The target was RNA polymerase sigma factor 70 region 4 type 2 domain-containing protein, from Streptomycetaceae.

Target sequence: MDKPPSPFEQLADLAAGDATLDQAVALTAALAAIPDLQKWLREQRQRVVRTVHERDGISYTDMAPTLGVKPERVSGIARGHSRTPRKKSSDQ

Starting minibinder: PSPYELWEMMKGYLEKAEKNLDAERFINGIKYVLREAKKLSPEARKIFEKREKDLEEAEKIPNNFAKLDELHDLAEMVIETLVKLIEAEEQ

Backbone model:
């Protein structure tokens, strides 16, 4: 395969032109960025799913076939990062 | 372990998986947390047994990054449930 996989066609520029040490450095940096890119994509997908649900009234169940996942997964994608217990939760 | 300790462990496994992209280690961490979380109460057992079925399905995903994506969402569901259990104990 002599081109980047879809939808990353613009990454071909990283491999374009003369073979140089600067090019090898850039490719190495791109490899190191993959975990951050995955995180960014997950965050954008979460935002988009929430927006479509809230703005357009499309239920998570109805989105599921288009996203190719189970309905419960869509609601999970939409969830916020409430990873920490609330400190002041009640009159107790 | 307490719900708080399981919550710490689950968050730790998720944070490591975000950095190292190691699905196998992430799966093993989730399995441990689910096994222990089922012991917390009969209600917890029912919830976390459902998450164990979700884990079994995620393990079948052949693409490593698609698998990690599924495991991430699963871990967040487990974390949210543990947060609720911690908050209930503080009542």
């Amino acid at each position: 395969m002599d081109k980047p996989p879809s939808p990353f066609e613009q990454l071909a520029d990283l491999a374009a032109g003369d073979a140089t040490l600067d090019q090898a450095v850039a490719l190495t940096a791109a490899l190191a960025a993959i975990p951050d890119l995955q995180k960014w994509l997950r965050e954008q997908r979460q935002r988009v799913v929430r927006t479509v649900h809230e703005r357009d009234g499309i239920s998570y169940t109805d989105m599921a076939p288009t996203l190719g996942v189970k309905p419960e997964r869509v609601s999970g994608i939409a969830r916020g990062h409430s990873r920490t217990p609330r400190k002041k939760s009640s009159d107790q | 372990p307490s719900p708080y300790e399981l919550w710490e462990m689950m968050k730790g496994y998720l944070e490591k998986a975000e950095k190292n992209l190691d699905a196998e280690r992430f799966i093993n961490g989730i399995k441990y947390v689910l096994r222990e979380a089922k012991k917390l109460s009969p209600e917890a057992r029912k919830i976390f047994e459902k998450r164990e079925k979700d884990l079994e399905e995620a393990e079948k995903i052949p693409n490593n990054f698609a698998k990690l994506d599924e495991l991430h969402d699963l871990a967040e569901m487990v974390i949210e449930t543990l947060v609720k259990l911690i908050e209930a104990e503080e009542q």

All structures and binding outcomes here came from prediction, not measurement.

## Step 1

R51Y+H72N+E76K was predicted to diminish binding relative to the starting design. The binder's Arg51 and Glu76 had formed salt bridges with target Glu72 and Arg83, respectively, while its His72 hydrogen-bonded to target Arg42. The variant could not be placed reliably, perhaps partly because Lys76 brought positive charge toward an arginine.

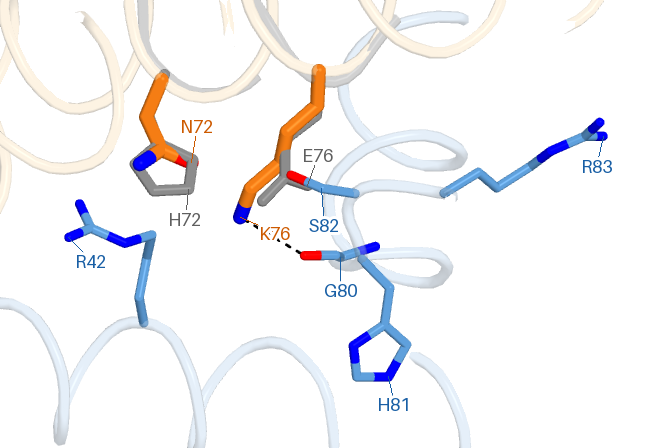
E76K and H72N near target Arg42, His81 and Arg83, with old side chains gray, new ones orange and target residues blue. Each close-up shows one of several predicted models, with close polar atoms joined by dashes; the text counts only contacts that most of the models share.

## Step 2

K11M+K16A+D73G was favored by the calculation and became the baseline. Met11 packed against target Arg83, which Lys11 had only grazed, plausibly replacing charge repulsion with nonpolar contact. Position 16 stayed off the interface. Gly73 gave up the aspartate's salt bridges to target Arg42 and Arg73, while binder Asp54 gained one to target Lys70. No substitution could be credited alone.

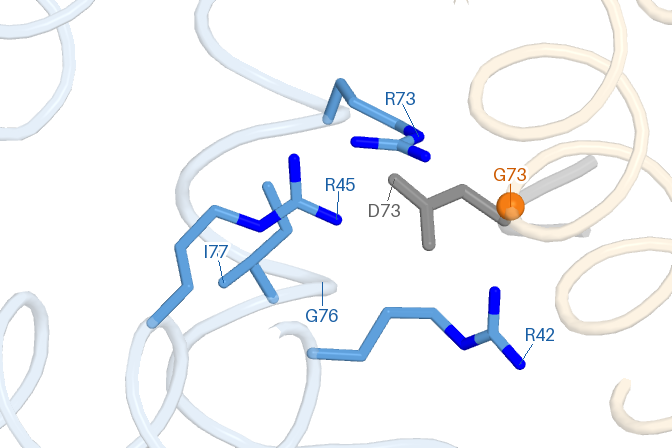
D73G beside target Arg42, Arg45 and Arg73.

## Step 3

The calculation strongly disfavored G73A+E76D+E87P, finding no dependable binding position. The shorter Asp76 may have fallen short of target Arg83. Proline may have distorted the binder's fourth helix where Glu87 had touched target Pro85 and hydrogen-bonded to the Arg86 backbone.

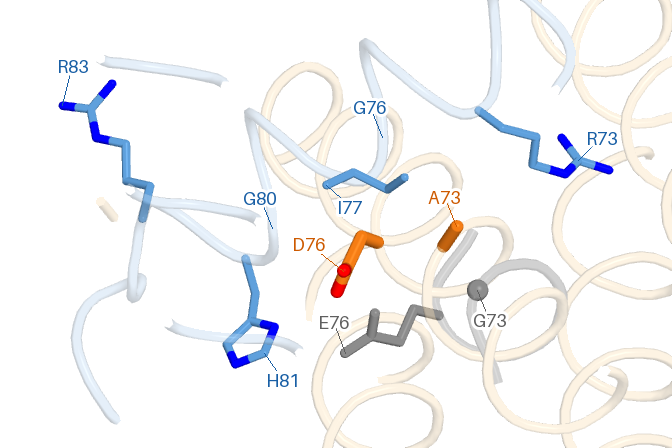
E76D and G73A near target Arg73, His81 and Arg83.

## Step 4

H72Q left predicted binding essentially unchanged and was not kept. Glutamine preserved the packing against target Arg42 and added a hydrogen bond to target Gln38, while binder Glu76 gained a salt bridge to Arg42. The added contacts brought no clear benefit.

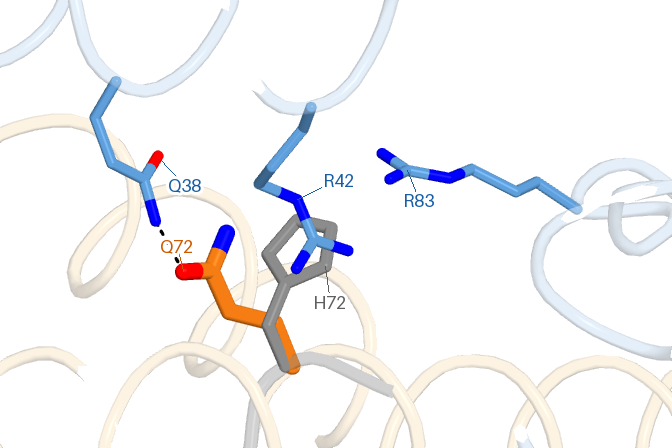
H72Q with target Gln38 and Arg42.

## Step 5

K19R+R51H+F65E was disfavored. His51 lost the arginine's salt bridge to target Glu72, and binder Asp54 lost its bridge to target Lys70. These losses seemed the likelier cause, since binder positions 19 and 65 had only brushed the target.

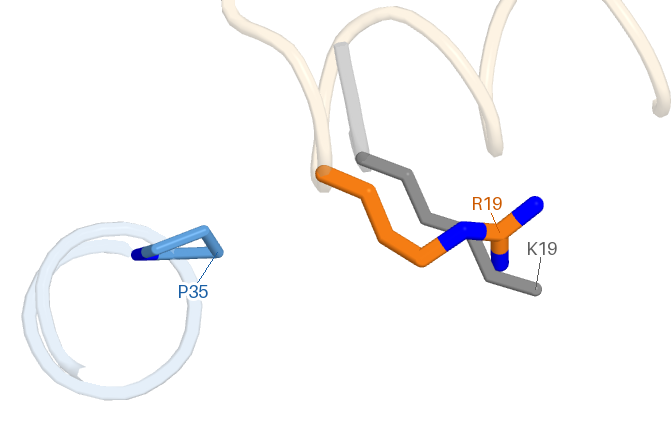
K19R near target Pro35.

## Step 6

I30L+E57D+H72Q was predicted to boost binding and was carried forward. Gln72 again hydrogen-bonded to target Gln38, Asp57 preserved the salt bridge to target Lys70, and position 30 made no lasting contact. Because H72Q alone had been neutral, the gain probably required at least one of its companions, though the contacts did not show why.

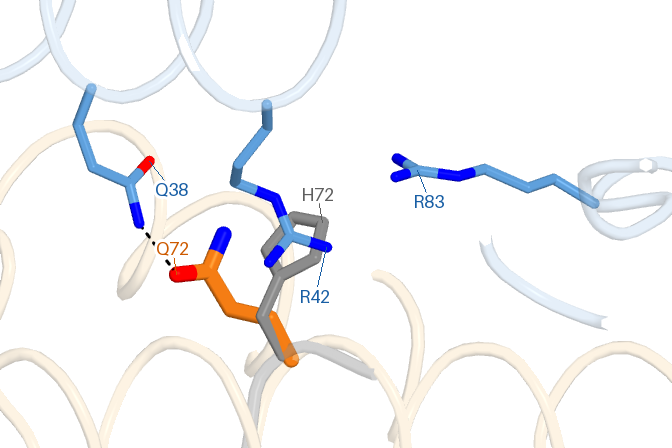
H72Q near target Gln38, Arg42 and Arg83.

## Step 7

W7K+M77H+I79D was predicted to diminish binding sharply, and no trustworthy complex emerged. Binder Trp7 had rested against target Pro85, Met77 against target Glu72 and Arg73, and Ile79 against target Arg83. Charged or polar replacements probably suited this packing poorly.

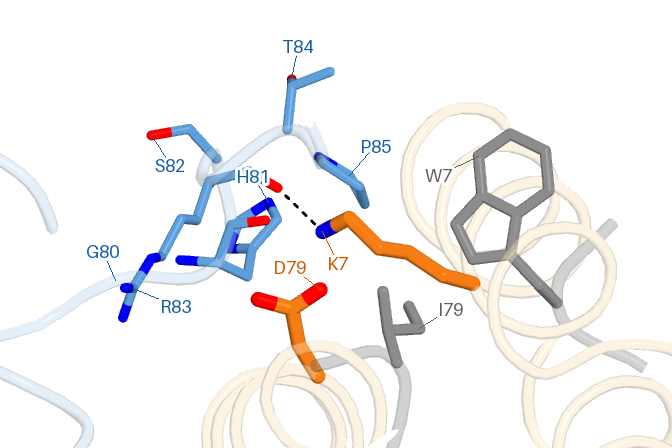
W7K and I79D along the target loop from Gly80 to Pro85.

## Step 8

E18N+E70Q+M77L was heavily disfavored, leaving the binder's placement uncertain. Its Glu18 and Glu70 had paired with target Arg83 and Arg73, respectively. Neutral amides cannot form salt bridges, a plausible cost, although the branched Leu77 may also have packed differently from methionine.

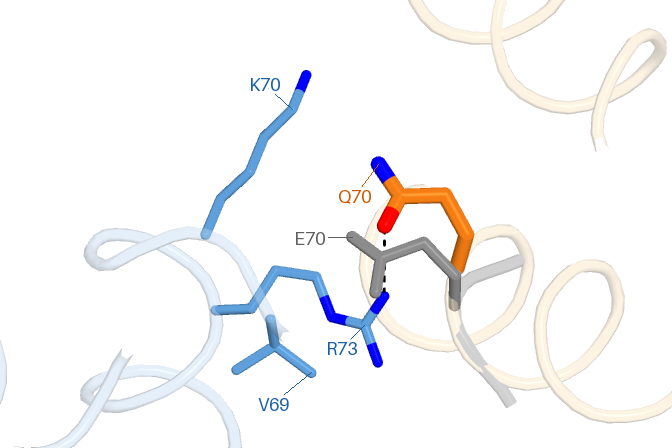
E70Q beside target Val69, Lys70 and Arg73.

## Step 9

With R51Q+D69L+E80R, predicted binding diminished greatly and no reliable arrangement was found. All three original residues had formed salt bridges: Arg51 with target Glu72, Asp69 with target Arg42, Arg45 and Arg73, and Glu80 with target Arg79. Leucine could not balance that arginine cluster, and Arg80 probably added repulsion.

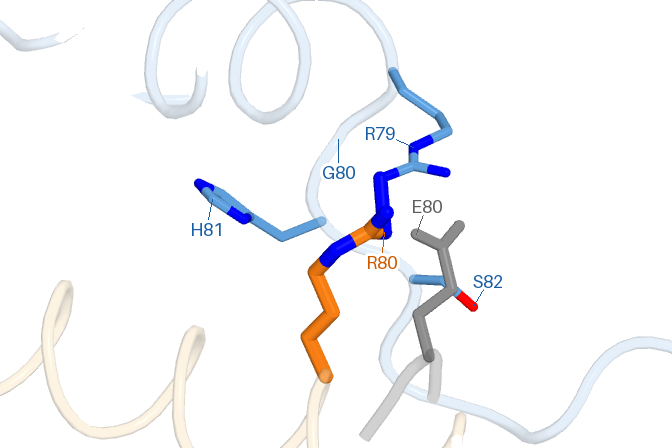
E80R near target Arg79, His81 and Ser82.

## Step 10

The calculation strongly disfavored D69W+E70L+G73Q and could not settle the binder's position. Two acids that had paired with target Arg73 became hydrophobic. Tryptophan and glutamine also added bulk, so crowding may have compounded the loss of charge.

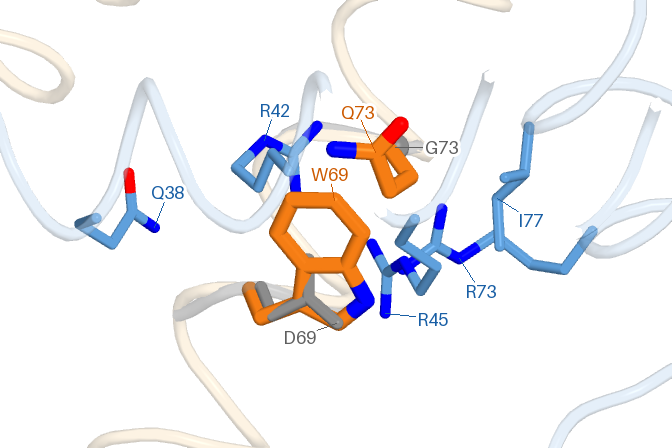
D69W and G73Q, overlaid on the baseline's pose, near target Arg42, Arg45 and Arg73.

## Step 11

E18I+K50H+E80H was predicted to diminish binding substantially. Ile18 packed against target Lys39 instead of pairing with Arg83, and His50 lost hold of target Glu72. His80 still met target Arg79, but through a hydrogen bond and packing. These contacts were apparently poor replacements for the salt bridges.

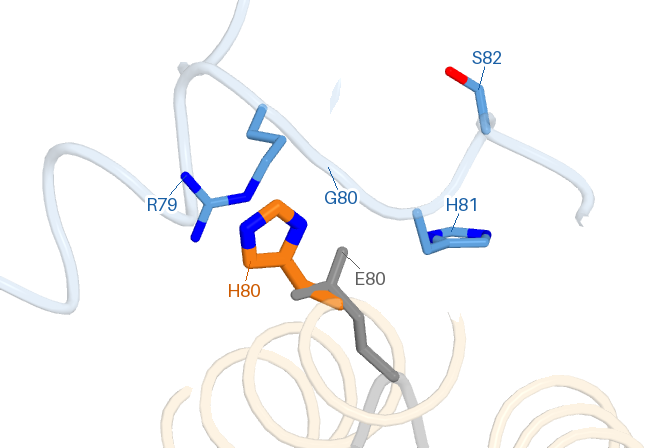
E80H beside target Arg79, His81 and Ser82.

## Step 12

E18F+E80L+I86K was strongly disfavored and yielded no credible complex. Hydrophobic residues replaced the acids facing target Arg83 and Arg79, while a charged lysine replaced the isoleucine against target Pro85. Each change plausibly mismatched the local chemistry.

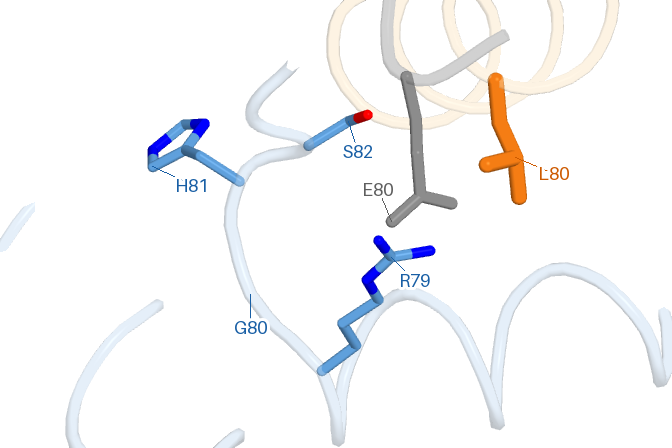
E80L near target Arg79 and His81.

## Step 13

D57E+G73D+E76Q was disfavored by the calculation. The restored Asp73 formed salt bridges with target Arg42, Arg45 and Arg73, but Gln76 and Glu57 kept only glancing contacts. Binder Glu18, Lys50 and Asp54 also lost their salt bridges, suggesting that the local gain came with a poorer fit elsewhere.

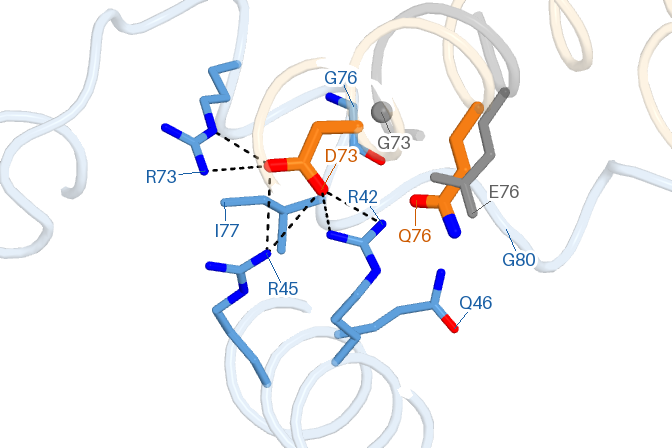
E76Q and G73D near target Arg42, Arg45, Gln46 and Arg73.

## Step 14

D69G alone was predicted to diminish binding sharply. Asp69 had formed salt bridges with target Arg42, Arg45 and Arg73, along with backbone hydrogen bonds, whereas glycine merely grazed Arg73. This single substitution gave the clearest evidence for an anchor, presumably a carboxylate balancing the clustered positive charges.

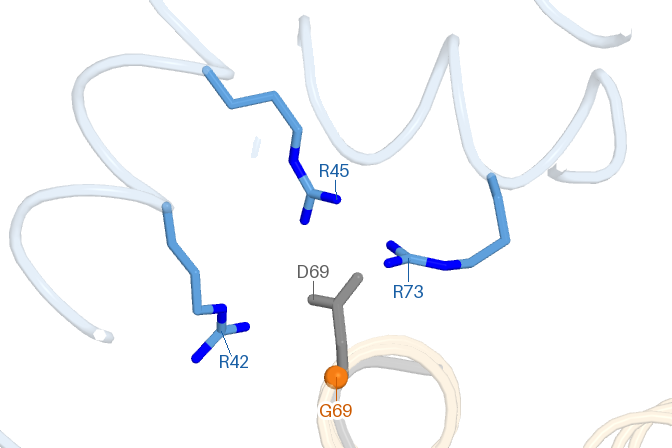
D69G facing target Arg42, Arg45 and Arg73.

## Step 15

The calculation disfavored M11I+Q72H+E76Q. Ile11 still packed against target Arg83, but His72 lost the hydrogen bond to target Gln38. Gln76 traded salt bridges with target Arg42 and Arg83 for a hydrogen bond to Arg83. Since histidine and glutamine had performed alike in step 4, the lost charge was a likelier cause than the change at 72.

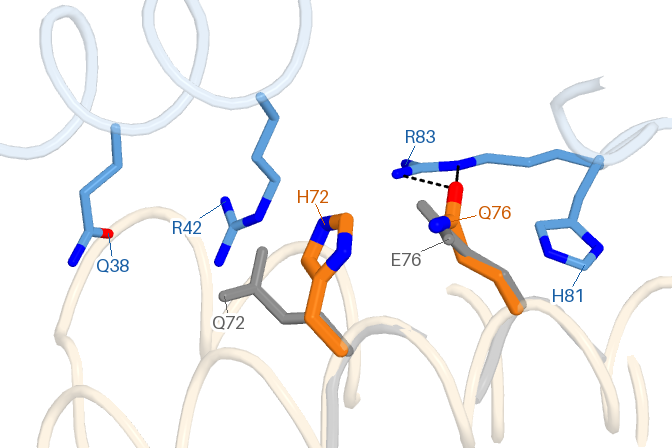
E76Q and Q72H with target Gln38, Arg42, His81 and Arg83.

## Step 16

W7E+Q72Y+E90W was heavily disfavored, with no dependable placement. Removing Trp7 took away a ring that had packed against target Pro85 and a hydrogen-bond partner for the Arg83 backbone. Tyr72 may also have crowded target Arg42, whereas binder Glu90 had been peripheral.

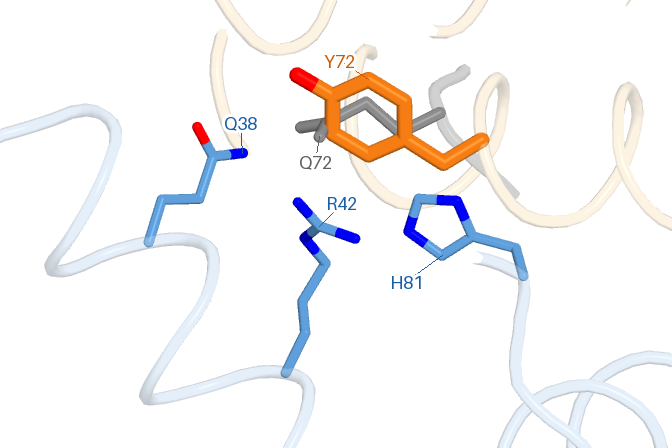
Q72Y near target Gln38, Arg42 and His81.

## Step 17

For D69E+E70L+E87R, predicted binding diminished greatly and the complex was unresolved. Glu69 retained the charge, but its extra length may have fitted the arginine cluster poorly. Alternatively, the cost may have come from Leu70 removing a salt bridge to target Arg73, or Arg87 bringing positive charge near target Arg86.

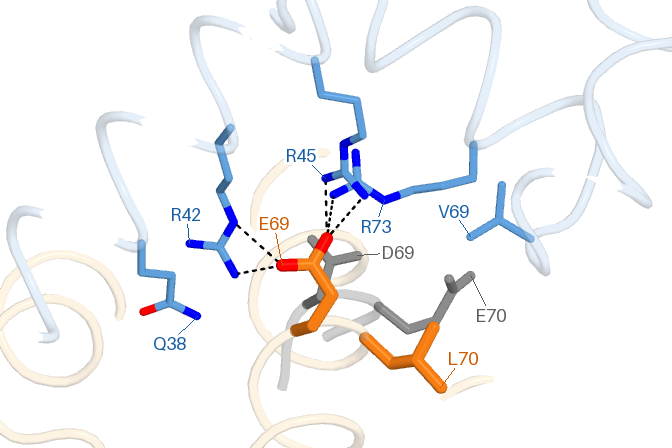
D69E and E70L near target Arg42, Arg45, Val69 and Arg73.

## Step 18

N64Y was predicted to boost binding and became the baseline. Neither asparagine nor tyrosine at this position in the binder's fourth helix touched the target consistently, so the contacts did not explain the gain.

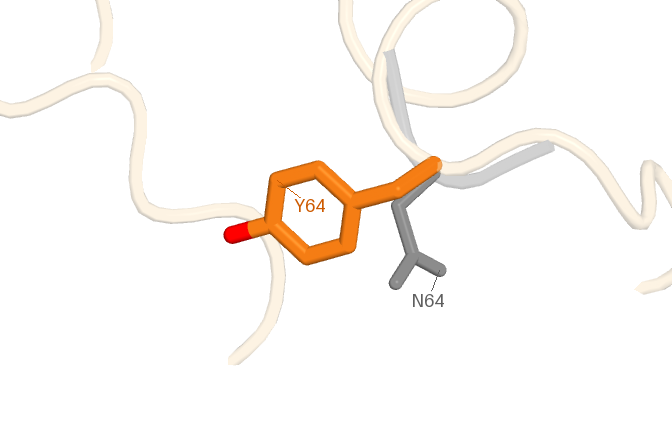
N64Y, with no target residue close enough to be drawn.

## The final design and what the predictions favored

The best design came from step 18 and carried K11M+K16A+I30L+E57D+N64Y+H72Q+D73G. The calculation strongly favored it over the start and modelled its interface with confidence.

Final sequence: PSPYELWEMMMGYLEAAEKNLDAERFINGLKYVLREAKKLSPEARKIFEKREKDLEDAEKIPNYFAKLDELQGLAEMVIETLVKLIEAEEQ

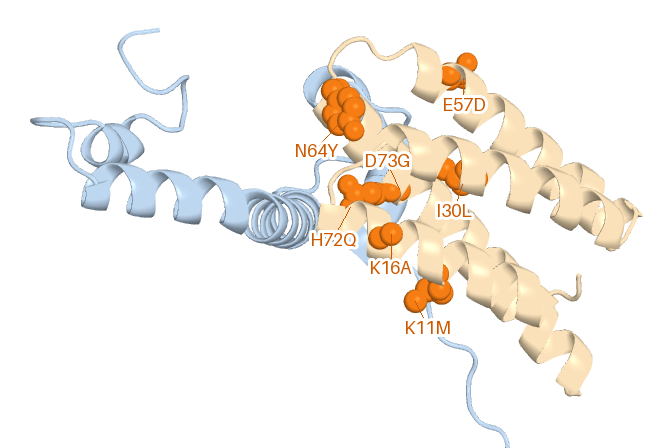
The final complex, with the target pale blue, the binder pale orange and side chains that differ from the start as orange spheres.

Above all, the predictions favored acidic binder residues facing the target's arginines. Asp69, set against target Arg42, Arg45 and Arg73, had the most direct support. Combined substitutions also argued for keeping binder Glu18, Glu70, Glu76 and Glu80. Elsewhere, binder Lys50 and Arg51 complemented target Glu72, while binder Asp54 and Asp57 paired with target Lys70.

Along the target loop from Arg83 to Pro85, the favored designs offered aromatic or aliphatic packing from binder Trp7, Met11, Ile79, Val83 and Ile86. They had glycine at binder position 73, though its effect was never isolated, and tolerated histidine or glutamine at 72. Tyrosine was favored at 64 for reasons that remained unclear.

The changes to avoid, according to the predictions, were those that neutralized or reversed the interface acids, removed the basic partners of target Glu72, or put charges in place of the hydrophobic residues lining that loop.